# Recognition of the inhibin beta C chain by a minibinder

The human inhibin beta C chain posed a problem of mixed chemistry. Aromatic and aliphatic side chains lay among charged groups and exposed backbone, so a binder had to cover nonpolar surface while satisfying the polar groups it displaced from water.

Target sequence: GIDCQGGSRMCCRQEFFVDFREIGWHDWIIQPEGYAMNFCIGQCPLHIAGMPGIAASFHTAVLNLLKANTAAGTTGGGSCCVPTARRPLSLLYYDRDSNIVKTDIPDMVVEACGCS

Starting binder, 89 residues: VKLFELTKEIVERILEFFEKNAEIFKSDDFSEEDYEEIYKKIKDPAVRAYFYFMYKFYKNGGEDIFKNFKELYEFAYKKLKELLEKLSN

Backbone model:
């Protein structure tokens, strides 16, 4: 996957940081101050979606190339720009009883995007 | 790598999404099936990411703070409305 660059329309990861203070979640979240939510944007044309480095997996790459070579693949649906790798987010927060809790929430930070 | 942050326009789109789905979010029995149905229909990537964050948090610790998804929704909605007012001034 690639990170978004100005002017590119291809599937990429857009870094998107959300400050907990701005959205009011800091009332109970102690750390971190914000979180790299990130998301995937961009186009997955069938003639490119099957290429190595763009496709989410080898299986997806093969399917996208097959779709690009058939009318059924073209009419039956397009490839989507989706997360292909994520990592957890560790939070330190107050629960309802004012206890300090640390938790690791899986699959919160988008690390890579690709065409499925 | 360029950092993208919450703008007035993004906050407005998230609030519109919240308002469109308010009746189901205020349900006392909001379910994972309800989440999945709504999530798959979201086309705006930023709104989709924000909703994913809300639900993942709720399922992975948010129940320590909020009795149900409705309470989280009402908290989040109130805070975004407040943010929008700040961004509009």
């Amino acid at each position: 996957g690639i990170d978004c660059q100005g002017g590119s329309r291809m599937c990429c990861r857009q870094e998107f940081f959300v400050d907990f203070r701005e959205i009011g979640w800091h009332d109970w979240i102690i750390q971190p101050e914000g979180y790299a939510m990130n998301f995937c944007i961009g186009q997955c044309p069938l003639h490119i979606a099957g290429m190595p480095g763009i496709a989410a997996s080898f299986h997806t790459a093969v399917l996208n190339l097959l779709k690009a070579n058939t009318a059924a693949g073209t009419t039956g649906g397009g490839s989507c720009c989706v997360p292909t790798a994520r990592r957890p987010l560790s939070l330190l927060y107050y629960d309802r009883d004012s206890n300090i809790v640390k938790t690791d929430i899986p699959d919160m930070v988008v690390e890579a995007c690709g065409c499925s | 790598v360029k950092l993208f942050e919450l703008t007035k326009e993004i906050v407005e789109r998230i609030l519109e999404f919240f308002e469109k789905n308010a009746e189901i979010f205020k349900s006392d029995d909001f379910s994972e099936e309800d989440y999945e149905e709504i999530y798959k229909k979201i086309k705006d990537p930023a709104v989709r990411a924000y909703f994913y964050f809300m639900y993942k948090f709720y399922k992975n610790g948010g129940e320590d703070i909020f009795k149900n998804f409705k309470e989280l929704y009402e908290f989040a909605y109130k805070k975004l409305k407040e943010l929008l007012e700040k961004l509009s001034n």

The structures and binding effects described here, however plausible, were computed rather than measured. Each variant carried one mutation in the template, meaning the best design up to that point.

## Helix 3 and the target's nonpolar face

Methionine in place of Pro45 on the binder left predicted binding about level with the starting design. Both side chains lay against target Phe39 and Ile41, suggesting that either could cover this patch. The template kept proline.

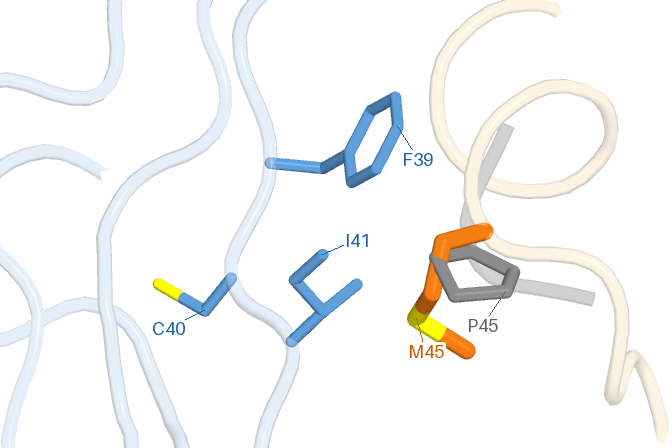
Methionine (orange) in place of binder Pro45 (gray), with target Phe39, Cys40 and Ile41 in blue. Throughout, dashed lines are the polar contacts of just the one model drawn; the text goes by what most predictions agree on, which may be fewer bonds.

With leucine in place of Phe53, modelled binding held roughly steady. Phenylalanine had touched target Phe20, Trp25, Tyr35, Met37 and Met108, whereas leucine reached only Trp25 and Met37. The ring apparently contributed less than its broad contact implied. The template was unchanged.

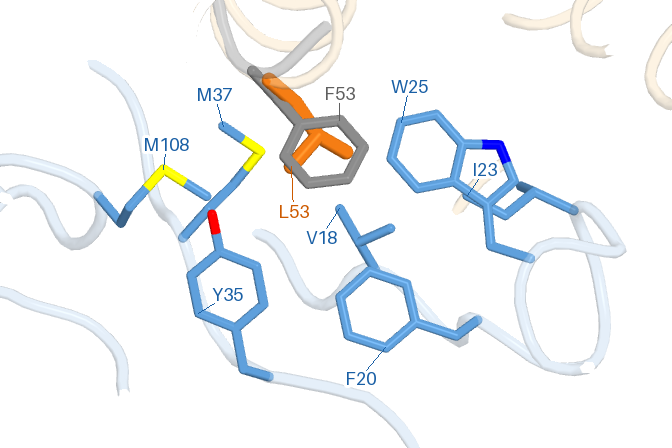
Leucine in place of Phe53, among target Phe20, Trp25, Tyr35, Met37 and Met108.

Glutamine in place of Phe53 was predicted to make binding stronger. Like leucine, it met only target Trp25 and Met37, so these contacts did not explain the gain. Its amide may have suited a site that also offered the hydroxyl of target Tyr35. This variant became the template.

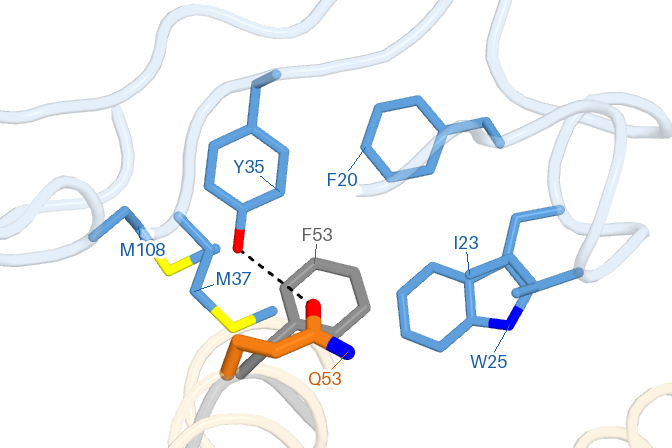
Glutamine in place of Phe53, near target Trp25, Tyr35 and Met37.

## The loop after helix 3

With tyrosine in place of Ile65, the binder was expected to bind more tightly. Tyrosine kept the contact with target Trp28 and exchanged Tyr93 for Tyr94 and Asp95, while binder Phe57 gained target Phe20, Tyr35 and Leu89. The benefit may have come from both the broader ring and better seating of helix 3. The mutation was carried forward.

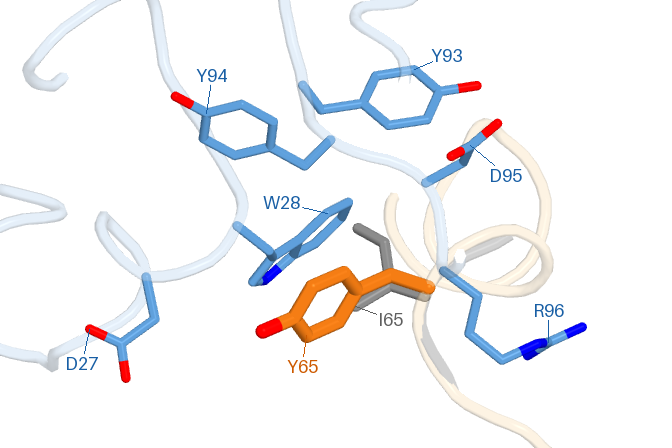
Tyrosine in place of Ile65, with target Trp28, Tyr93, Tyr94 and Asp95.

Following the introduction of phenylalanine in place of Glu63, the binder was predicted to bind more weakly. Glutamate had only grazed target Arg96, and the new residue formed a backbone hydrogen bond to it. The ring itself found no partner, so exposed nonpolar surface may have been the cost. Glutamate stayed.

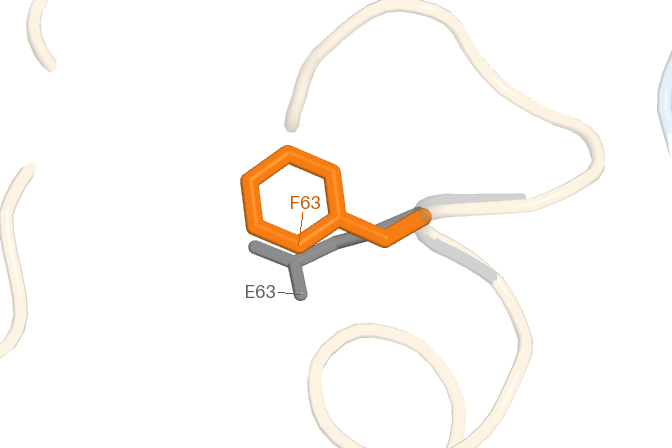
Phenylalanine in place of Glu63, with no target residue near enough to draw.

## The amino-terminal segment

Methionine in place of Leu3 left the binder's computed hold much as it was. Leucine rested against target Glu15, and the longer methionine also reached Phe17. The added contact evidently counted for little, and the mutation was not kept.

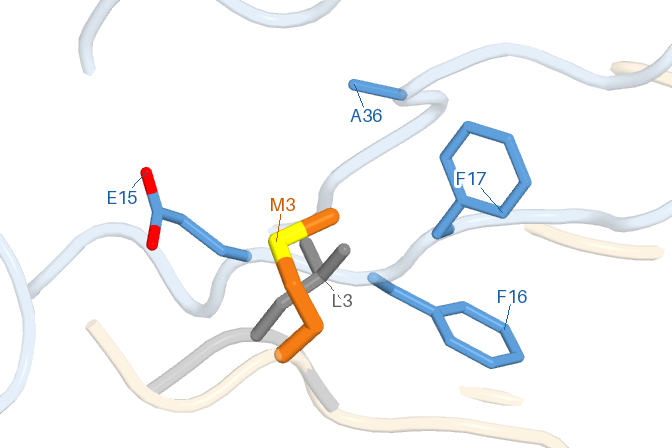
Methionine in place of Leu3, beside target Glu15, Phe16 and Phe17.

## The polar patch at target Arg86 and Asp107

Tryptophan in place of Tyr52 on the binder sent predicted binding far below that of the template. Tyrosine had lain against target Arg86 and hydrogen-bonded to the backbone of Asp107. Tryptophan touched both but lost that bond, and binder Phe4 lost its backbone bond to target Glu15. The bulkier ring, lacking a hydroxyl, may have shifted the binder as a whole.

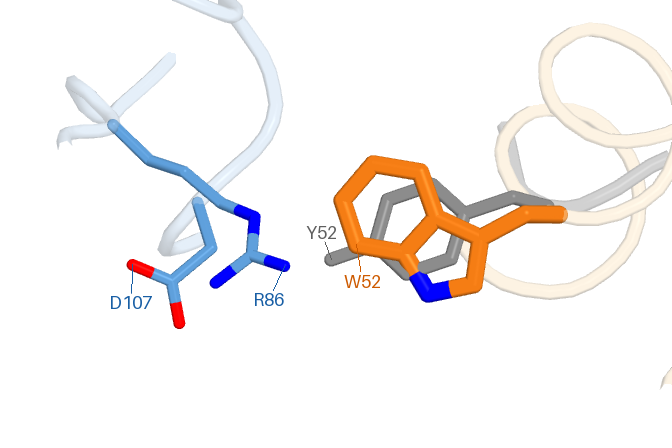
Tryptophan in place of Tyr52, with target Arg86 and Asp107.

With glutamate in place of Tyr52, modelled binding deteriorated. A salt bridge formed with target Arg86, but this position again lost its bond to Asp107. Binder Lys56 also moved its hydrogen bond from target Pro106 to Asp107 and came near the like charge of Arg86. Both variants suggested that tyrosine's combination of ring and hydroxyl mattered, and the template retained it.

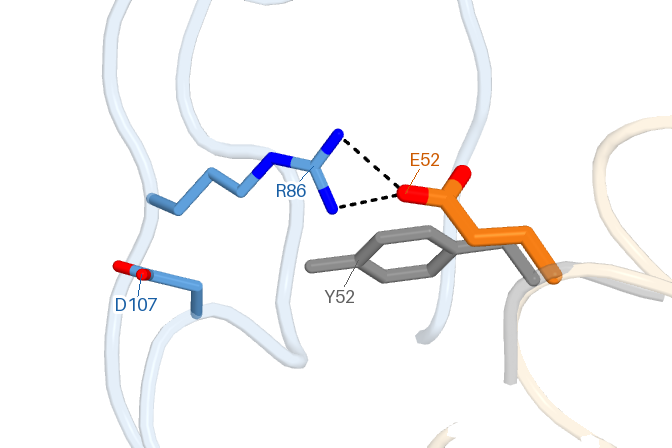
Glutamate in place of Tyr52, with target Arg86 and Asp107.

## The loop facing target Trp28, Tyr93 and Arg96

Glutamate in place of Asp64 was predicted to make binding far weaker. Aspartate had hydrogen-bonded to target Tyr93, touched Asp95 and paired its backbone with that of Arg96. The variant could not be placed reliably on the target, so its contacts were unknown. One extra methylene may have been too much for this closely fitted network.

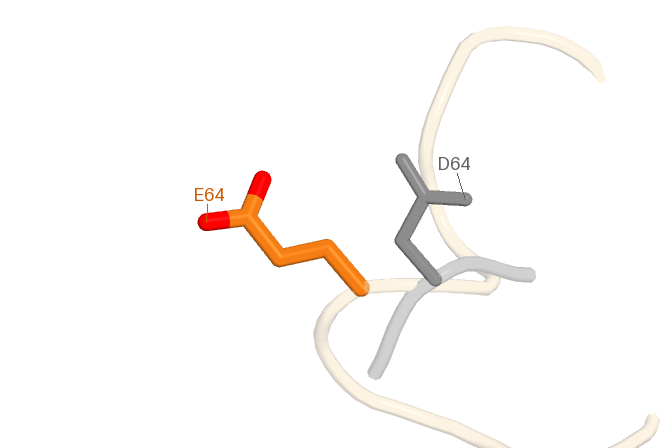
Glutamate in place of Asp64, with the old binder laid onto the new pose and no target residue near enough to draw.

With lysine in place of Asp64, the binder was expected to bind far less tightly. Again no dependable complex emerged. Lysine reversed the charge, but glutamate had preserved it and also fared badly, so aspartate's short reach to target Tyr93 seemed the likelier requirement. Asp64 remained.

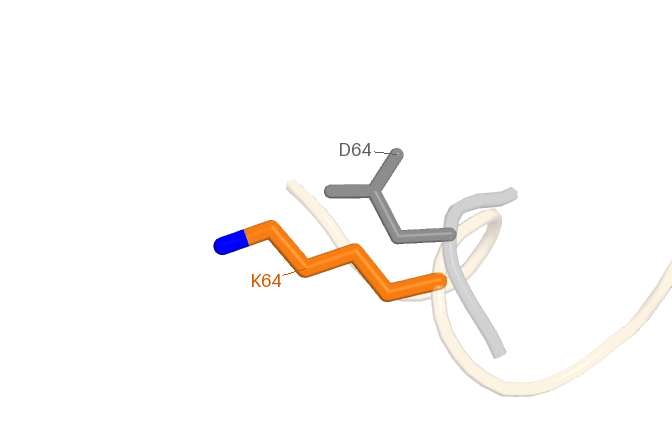
Lysine in place of Asp64, with the old binder superposed on the new pose and no target residue near enough to draw.

Once valine stood in place of Phe66, the binder was predicted to bind far more weakly. Phenylalanine had rested on target Trp28 while its backbone bonded to Arg96. The variant's orientation was uncertain, but a small, beta-branched side chain could plausibly have lost the aromatic contact and distorted the loop. The mutation was dropped.

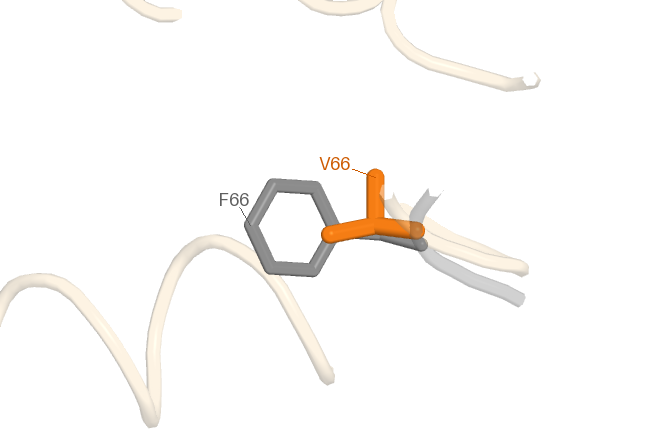
Valine in place of Phe66, with the old binder overlaid on the new pose and no target residue near enough to draw.

## Along helix 3

Leucine in place of Lys56 left the computed hold looser than the template's. Both residues touched target Met108, but only lysine could donate a hydrogen bond to the backbone of Pro106. With no other contact changing, that lost bond was the likely cause. Lysine was retained.

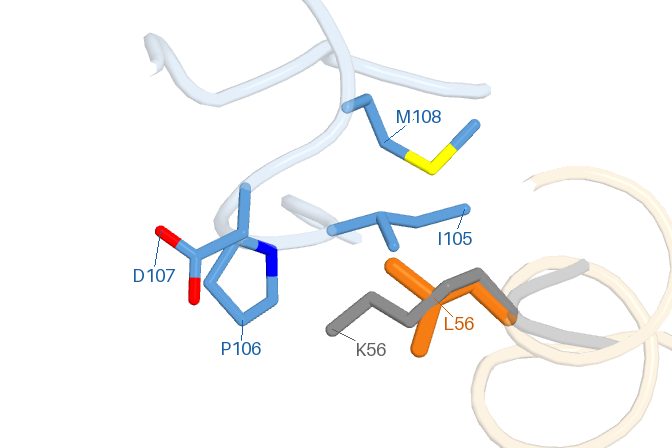
Leucine in place of Lys56, near target Ile105, Pro106, Asp107 and Met108.

Isoleucine in place of Ala46 on the binder raised predicted binding slightly. Like alanine, it touched target Phe39, while binder Pro45 and Ala49 lost contact with that ring. Fuller coverage by one larger side chain may have just outweighed those losses. This variant became the template.

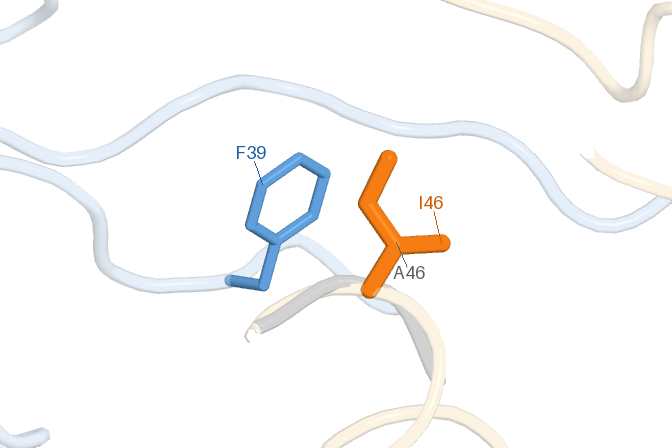
Isoleucine in place of Ala46, beside target Phe39.

With isoleucine in place of Gln53, modelled binding declined. In this template, glutamine touched target Met37 and hydrogen-bonded to Tyr35. Isoleucine kept Met37 and added Met108 but could not make the bond. Together with the phenylalanine and leucine results, this suggested that the site preferred a polar partner to more hydrocarbon. Glutamine stayed.

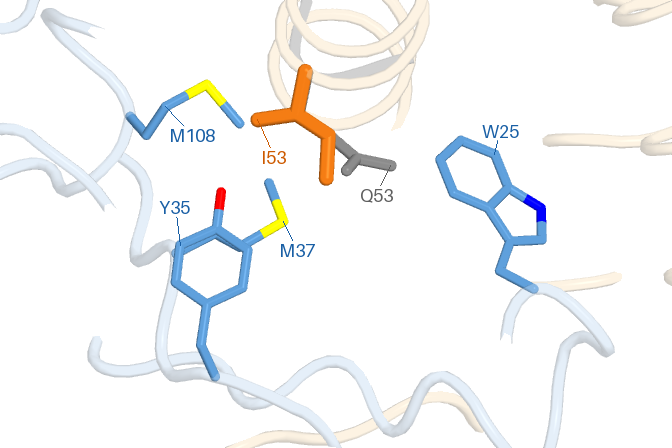
Isoleucine in place of Gln53, among target Trp25, Tyr35, Met37 and Met108.

## The backbone edge at target Glu15 and Phe17

Proline in place of Leu3 was predicted to make binding weaker. Leucine by now lay against target Glu15 and Phe17, whereas proline only brushed Gln14 and Glu15. Binder Phe4 also lost its backbone bond to target Phe17. Since methionine had been tolerated, proline's constrained backbone probably disturbed the pairing of the chains. Leucine was kept.

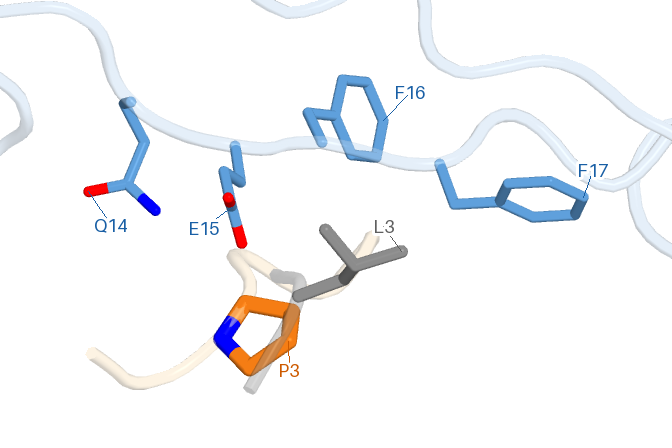
Proline in place of Leu3, alongside target Gln14, Glu15, Phe16 and Phe17.

## The pocket around target Trp25 and Trp28

With arginine in place of Phe57, the binder was expected to bind far less tightly. The ring had been enclosed by target Phe20, Trp25, Trp28, Ile29, Tyr35, Leu89, Leu91, Ile105 and Met108. No trustworthy arrangement was found for the variant, but burying a charge in so nonpolar a pocket was presumably costly. The mutation was discarded.

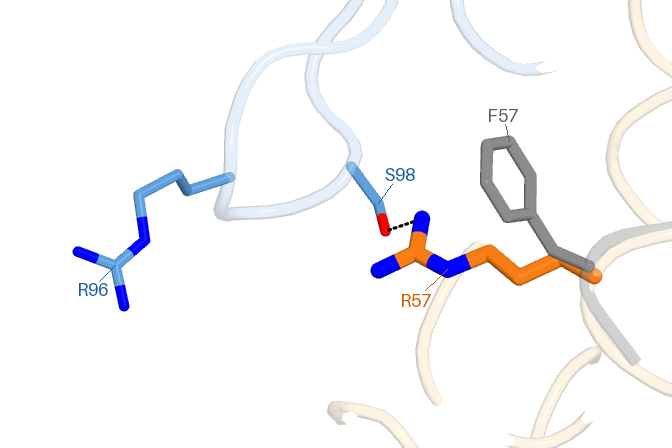
Arginine in place of Phe57, with the old binder laid onto the new pose and target Arg96 and Ser98 drawn.

## The whole interface

The best design carried isoleucine in place of Ala46, glutamine in place of Phe53 and tyrosine in place of Ile65. Its predicted binding was far better than that of the starting design, and its interface was modelled with confidence.

Final sequence: VKLFELTKEIVERILEFFEKNAEIFKSDDFSEEDYEEIYKKIKDPIVRAYFYQMYKFYKNGGEDYFKNFKELYEFAYKKLKELLEKLSN

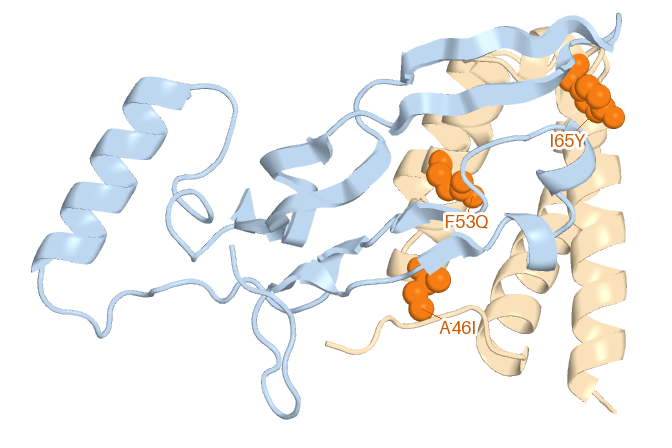
The final complex, with the target pale blue, the binder pale orange and the mutated side chains as orange spheres.

The predictions favored aromatic binder residues around the target's tryptophans: Phe57 in the nonpolar pocket, and Tyr65 and Phe66 against target Trp28. They also favored well-placed hydrogen bonds, from Asp64 to target Tyr93, from Gln53 to target Tyr35, and from Tyr52 and Lys56 to the target backbone at Asp107 and Pro106. Isoleucine at binder position 46 offered a small advantage against target Phe39, while positions 3 and 45 tolerated methionine.

The changes to avoid in the binder, on these predictions, were a charge at 57, longer side chains at 64, a small one at 66, an unpartnered ring at 63 and proline beside the backbone pairing of Phe4. At positions 52, 53 and 56, neither nonpolar contact nor, where tried, a salt bridge appeared to make up for a lost hydrogen bond.